User: The target is an FHA domain-containing protein from Chloroflexota.

Target sequence: MADDKHDTSFRSKKSNYPPMPDRPARSKTSQLGAGWKLQIQIDHIKLTVELEDDIIIGRATEQDVNPKLTVDLGIYGGYEAGVSRKHAIITRHEGGLYIEDLGSMNGTRINGFELSPNRKYRLRDNDEVEFAQLKTVFRFIRA

Starting nanobody: EVQLVESGGGVVQPGGSLRLSCVASRINVKYRIMAWYRQTPGNQRDWLATIVGLGITDYADSVKGRFTVSRDNAKNTVYLQMNSLRPEDTALYYCRDALRDYWGQGTLVTVSS

Modelled complex:
Amino acid sequence: MADDKHDTSFRSKKSNYPPMPDRPARSKTSQLGAGWKLQIQIDHIKLTVELEDDIIIGRATEQDVNPKLTVDLGIYGGYEAGVSRKHAIITRHEGGLYIEDLGSMNGTRINGFELSPNRKYRLRDNDEVEFAQLKTVFRFIRA
Amino acid sequence: EVQLVESGGGVVQPGGSLRLSCVASRINVKYRIMAWYRQTPGNQRDWLATIVGLGITDYADSVKGRFTVSRDNAKNTVYLQMNSLRPEDTALYYCRDALRDYWGQGTLVTVSS
């Protein structure tokens, strides 16, 4: 019930519209446990990210001696794409992954839907995630 | 506007080598996802190699071990060193800035068989 008060364009019951992503049927193992990793694909480069801790996504600066980033998108075109220093965070809750835009300058989109800042959205296999103008694809993989 | 200009194509015998160059203007290749593709008539462009960031590279299986992508940030230039060339490497070779989807006009490589 509470999640129905989310962005209504995100939850439309009618078919044939762009805000709700087409998603494959969930597998019986859609709950993420041990042995699962997150793959972030940026063009043809594939990054594997462990799911042990929160995943902080952004771009480092030269002055960031000890950055609290899990993924530095700056070296993958994120700097010129407008990625913020602390752009988004991915957190794990009850076997699911959630992404939250941290108030980025240029926004975050899932399958073309722009996220409200500081709100958690369920991240699913094969989601196309744009951090500012940097296009990525997220996949759940098993080691 | 942004221009990517490929050069270095030509005719070479099987087993030979060529080095392609892609000179970029109005972007900084250091901060882009720069890639090489090739296209034969009637086919889609095939990805070959990508270079990003601190020199992180990746290659298509068909060229791994034979082709090397590199760049010279001072010259704003990306290179594709092609060794052990085969007749099936005959194609039009393109440089791409994948961040904004800019393409060059291509340079032709012919491996005579």

All structures and binding effects here are computed, and none of these binders has been made or measured.

Numbering each chain sequentially, what does N28->I in the binder's CDR1 do in the first round?

Expert: Predicted binding is essentially unchanged, so the starting design remains the parent. Asparagine and isoleucine both only graze the target's E80, which suggests that this position is too peripheral for a hydrophobic side chain to help. The binder's Y37 loses its hydrogen bond to the target's H44 at no evident cost.

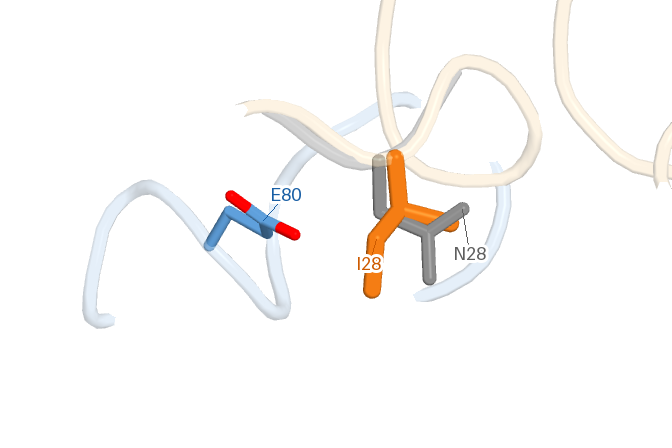
N28->I beside the target's E80, with the old side chain in gray, the new one in orange and the target residue in blue. These views use one predicted model apiece and draw its polar contacts as dashes; the text follows the consensus of the predictions, so the two can differ.

User: What about V52->H in CDR2, together with A98->L and L99->N in CDR3?

Expert: The modelled interaction gets much weaker. In the parent, V52, A98 and L99 rest against the target's Y76, D43 and E80, respectively. The mutations add bulk or polarity to these nonpolar side chains, but the variant cannot be placed reliably on the target, and this round does not separate their effects.

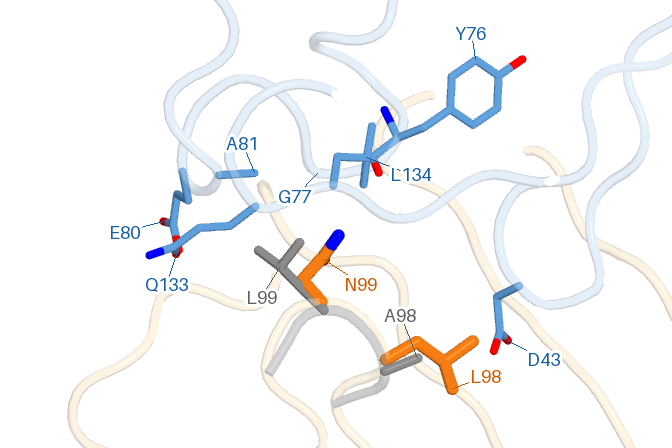
L99->N and A98->L overlaid on the parent's pose, near target residues including D43, E80 and L134.

User: How does R96->L in CDR3 fare?

Expert: Predicted affinity decreases sharply. The parent's R96 forms a salt bridge with the target's D43, whereas the variant has no dependable binding pose. Leucine is shorter and uncharged, so it probably leaves that aspartate without a partner it needs.

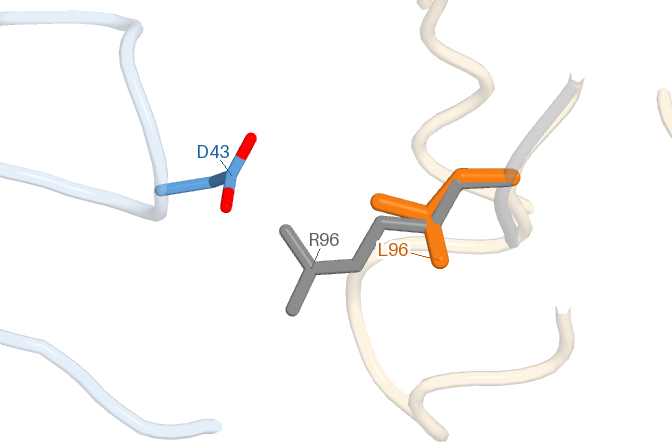
R96->L overlaid on the parent's pose, beside the target's D43.

User: And L99->N by itself?

Expert: It is computed to be highly unfavorable. The parent's leucine lies against the target's E80, and with asparagine the binding arrangement becomes uncertain. Glutamate has a nonpolar stretch before its charged tip, which leucine may cover better than a small amide can. This mutation could be enough to account for the second round, although that does not clear the other two.

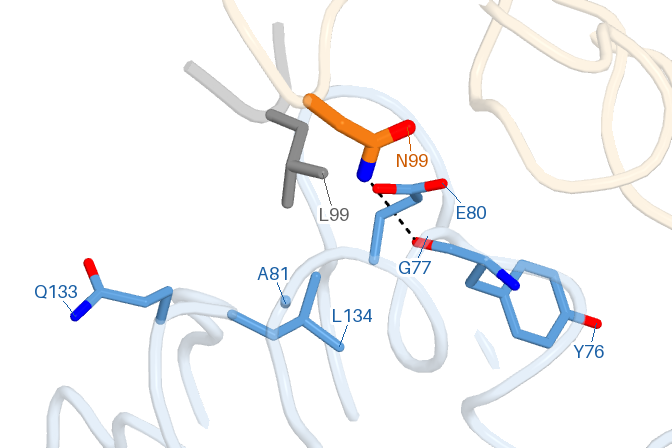
L99->N among the target's Y76, G77, E80, A81, Q133 and L134.

User: What happens with R96->Y?

Expert: Predicted binding is greatly reduced, and no trustworthy pose emerges. Tyrosine is large and can form hydrogen bonds, but it cannot reproduce the salt bridge to the target's D43. Since leucine and tyrosine both do poorly, the missing positive charge is a plausible common cause in this parent.

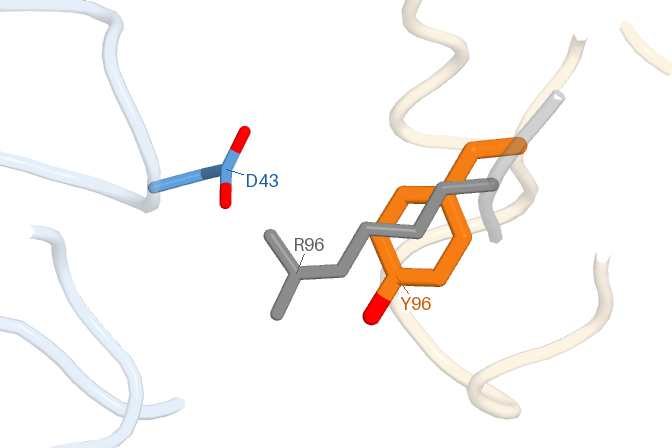
R96->Y next to the target's D43.

User: The next round combines N28->Y in CDR1 with A98->V and R100->K in CDR3. What is the result?

Expert: There is a large decrease in predicted affinity. In the parent, N28 brushes the target's E80, A98 sits against its D43, and R100 hydrogen-bonds to its Q133. Branched valine might crowd the aspartate, and lysine keeps arginine's charge without its reach or hydrogen-bonding geometry. The variant's contacts are too uncertain to check either idea, and no single mutation can be blamed.

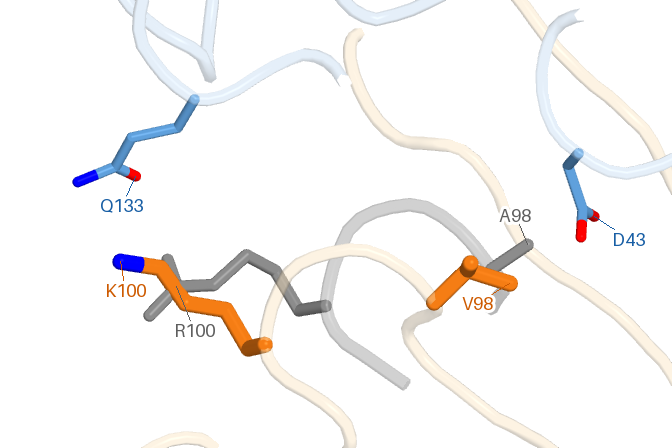
R100->K and A98->V with the target's D43 and Q133.

User: How about V52->S and D58->Y in CDR2, plus A98->L?

Expert: Together they make the modelled interaction far weaker, with no settled pose. Serine would offer less nonpolar surface than V52 presents to the target's Y76, and tyrosine adds a large ring where D58 only skims the target's H44 and I45. Every variant so far that enlarges the binder's A98 has done badly, hinting at limited room beside the target's D43, but each also carries other mutations.

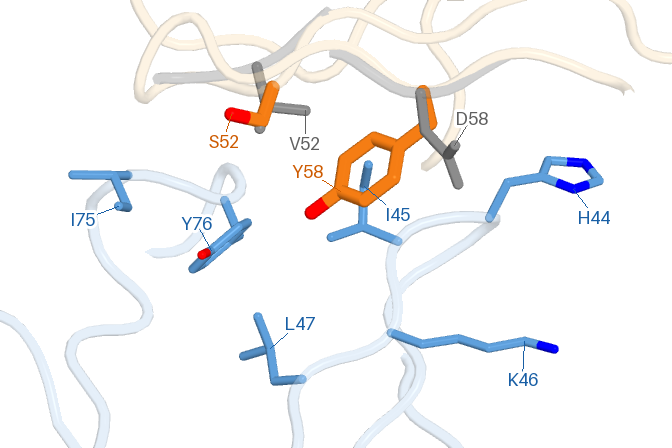
D58->Y and V52->S overlaid on the parent's pose, near target residues including H44, I45, I75 and Y76.

User: What does I33->V in CDR1 do?

Expert: Predicted affinity decreases steeply, so the starting design is still the parent. Its I33 touches both D43 and Y76 on the target. Valine is just one carbon smaller, yet the variant finds no convincing placement. The full length of isoleucine may be needed to span those residues.

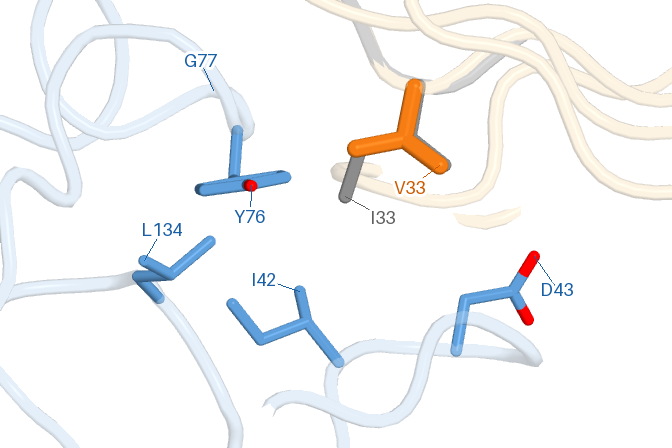
I33->V among the target's I42, D43, Y76, G77 and L134.

User: And R32->P, in the same loop?

Expert: Predicted binding is improved, and this variant becomes the parent. R32 lies against the target's E80 and forms a salt bridge with it, while proline gives up the bridge and nestles against the target's G77 and E80.

Elsewhere, the binder's K30 meets the target's E80, its T50 gains a hydrogen bond to the target's D43, and its I56 reaches the target's I45. The binder's Y31, I33 and Y37 lose their respective contacts with the target's E80, Y76 and H44. Proline restricts the backbone, so the gain may come from a reseated loop.

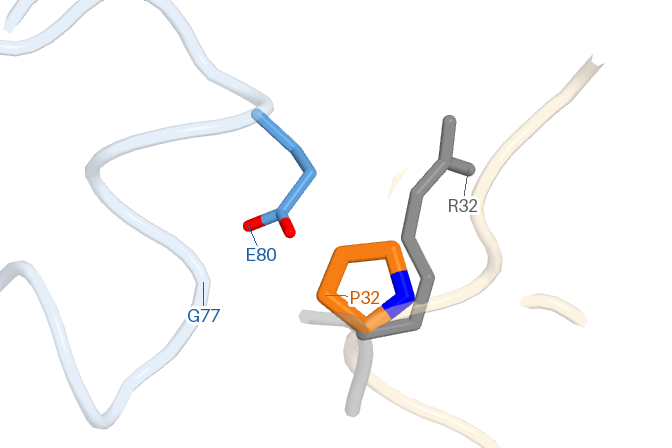
R32->P beside the target's G77 and E80.

User: What comes of G53->D and D58->S in CDR2, with A98->S in CDR3?

Expert: The modelled interaction gets stronger, and all three are carried forward. G53 has no consistent contact in the parent, whereas D53 leans on the target's I75 and makes a backbone-to-backbone hydrogen bond with it. S58 replaces a glancing contact with a hydrogen bond to the backbone of the target's H44. S98 touches the target's D43 more lightly than alanine does.

The binder's I33 also regains the target's Y76, and its L54 settles against the target's I75. The salt bridge from R96 to the target's D43 disappears, so it seems dispensable in this arrangement. The gain cannot be assigned to any one mutation.

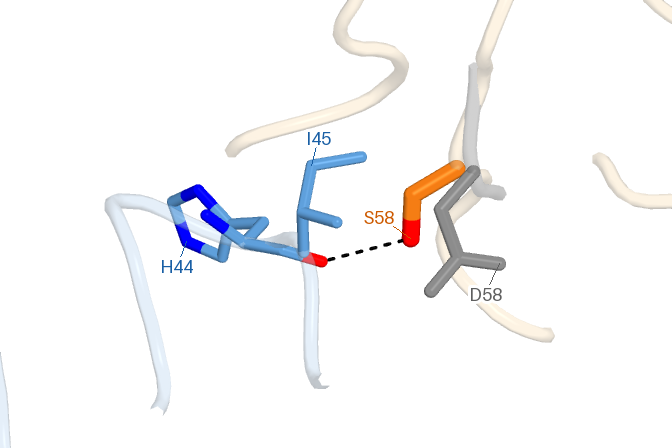
D58->S with the target's H44 and I45.

User: What is the effect of K30->Y in CDR1?

Expert: Predicted affinity stays about level, and the mutation is not kept. In the current parent, K30 no longer holds a steady contact. Tyrosine rests on the target's E80, and the binder's L99 picks up the target's L134. The contacts do not explain why this extra packing brings no benefit.

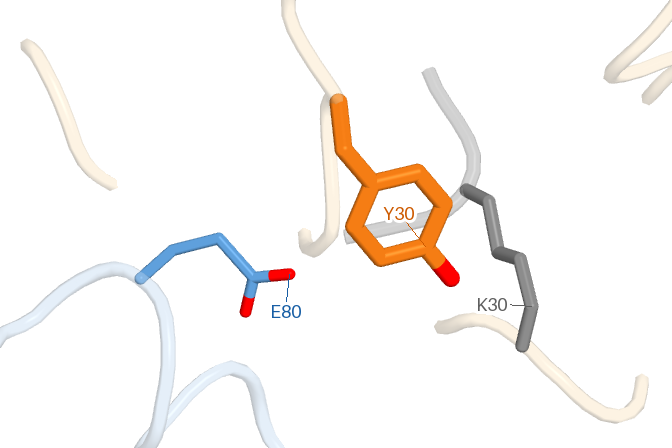
K30->Y beside the target's E80, with the parent overlaid on the variant's pose.

User: Suppose each CDR takes a mutation: Y31->G, D53->Y and L99->W?

Expert: That combination is computed to be strongly unfavorable. In the parent, Y31 contacts the target's E80, D53 engages its I75, and L99 lies against its E80 and A81. Glycine removes an aromatic side chain, while the other mutations introduce large rings that may not fit. Without a credible pose for the variant, the cause stays unresolved.

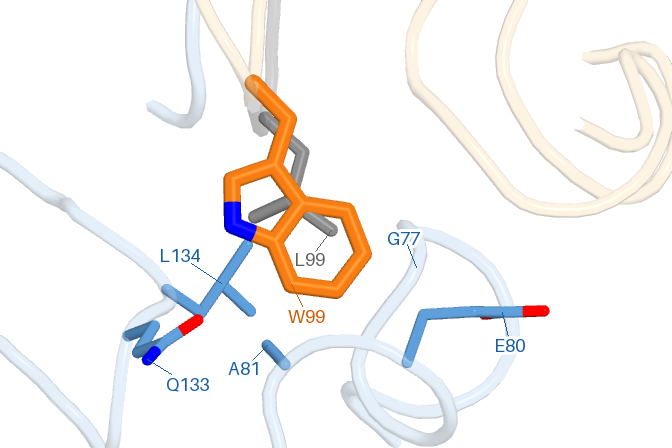
L99->W among the target's G77, E80, A81, Q133 and L134.

User: How does I56->T in CDR2 turn out?

Expert: Predicted binding is reduced by a wide margin. The parent's I56 packs against the target's I45 and Y76, but threonine keeps no lasting contact with the target. Both side chains are beta-branched, so the loss probably reflects threonine's smaller size and polar hydroxyl, which suit this hydrophobic patch poorly.

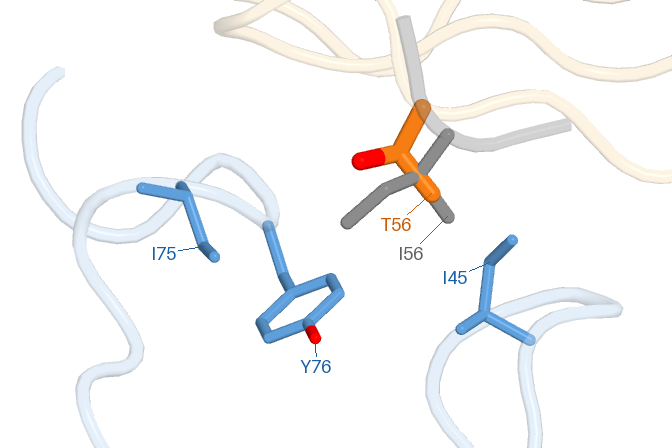
I56->T with the target's I45, I75 and Y76.

User: And next door, T57->V?

Expert: The modelled interaction is about as strong as before, and the parent stays. Either residue makes only slight contact with the target's I45, so exchanging a hydroxyl for a methyl group probably buries little additional surface.

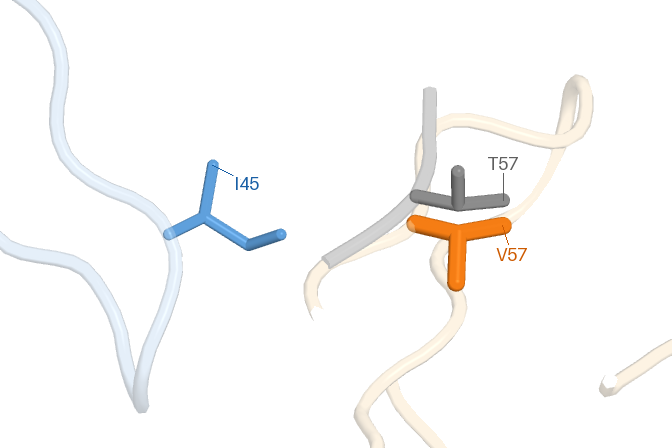
T57->V near the target's I45.

User: What about L54->W, also in CDR2?

Expert: It is computed to be roughly neutral, so leucine is retained. L54 sits on the target's I75, whereas tryptophan finds no stable contact. Meanwhile, the binder's D53 comes close to the target's like-charged E80, and the binder's L99 gains contact with the target's L134. These changes may offset one another.

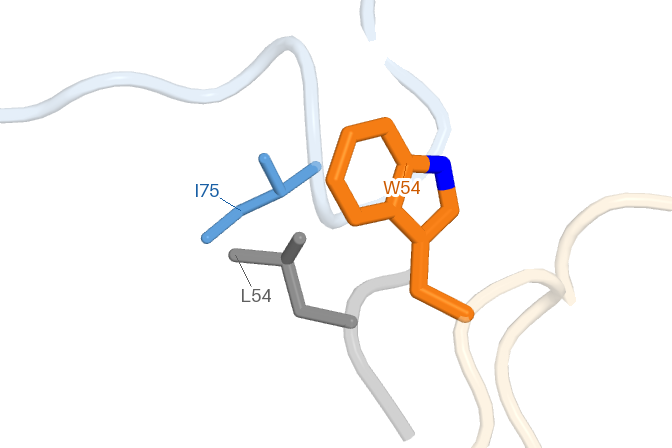
L54->W near the target's I75.

User: What does P32->R, restoring the original CDR1 residue, do?

Expert: Predicted affinity increases, and the mutation is kept. In this parent, proline hardly reaches the target's E80, while arginine restores the salt bridge. The binder's R100 also gains hydrogen bonds to the target's Q133 and E80 backbone, although L99 loses the target's A81.

The opposite exchange is favorable in the starting design, so the preference at position 32 depends on the rest of the binder. The intervening mutations may seat it in a way that removes proline's advantage.

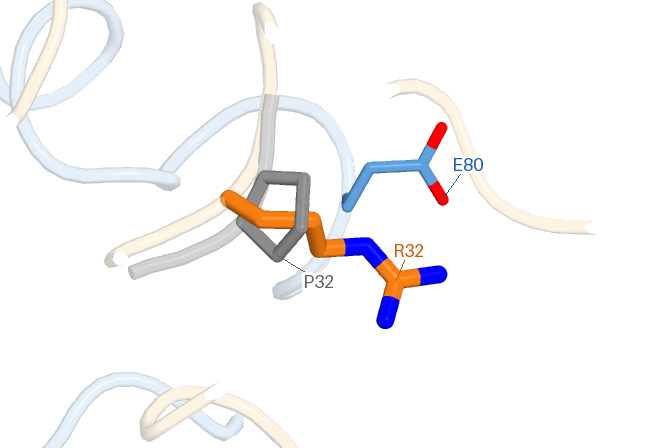
P32->R beside the target's E80.

User: Which design is best overall?

Expert: The one from that last round, whose predicted binding is greatly improved over the start. It differs from the starting design only by G53->D, D58->S and A98->S.

Final sequence: EVQLVESGGGVVQPGGSLRLSCVASRINVKYRIMAWYRQTPGNQRDWLATIVDLGITSYADSVKGRFTVSRDNAKNTVYLQMNSLRPEDTALYYCRDSLRDYWGQGTLVTVSS

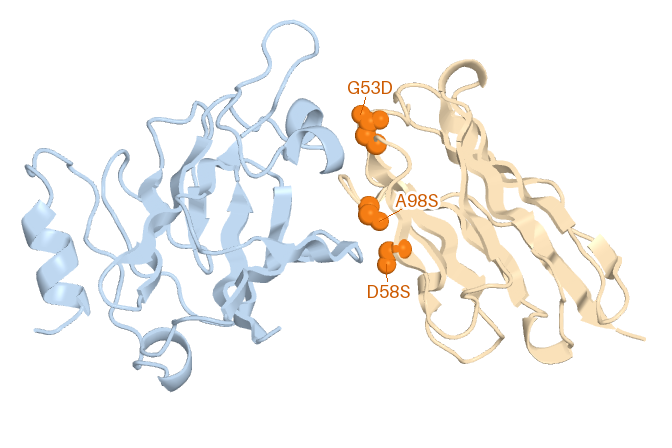
The final complex, with the target in pale blue, the binder in pale orange and the side chains from G53->D, D58->S and A98->S as orange spheres.

User: What does this target want from a binder?

Expert: The predictions favor nonpolar side chains against the target's I45, I75 and Y76, supplied by the binder's I33, V52, L54 and I56. The evidence is clearest for the isoleucines, while position 54 is more tolerant. Around the target's E80, they favor leucine at binder position 99 and, in the final setting, arginine at 32, with the binder's Y31 adding packing and its R100 adding hydrogen bonds.

Small hydroxyl-bearing residues appear to suit the target's D43 and H44 loop. In the final model, the binder's T50 and S98 hydrogen-bond to that aspartate, and its S58 to the histidine's backbone. The binder's D53 pairs with the backbone of the target's I75, although its benefit and that of the serines are seen only as a set.

The predictions argue against shortening the binder's I33, making I56 or L99 polar, or replacing R96 with an uncharged residue, at least while it bridges to the target's D43. Extra bulk at 98 or 99 is suspect, though seen only in combinations, and more hydrophobic residues at the peripheral positions 28, 30 and 57 bring no predicted gain.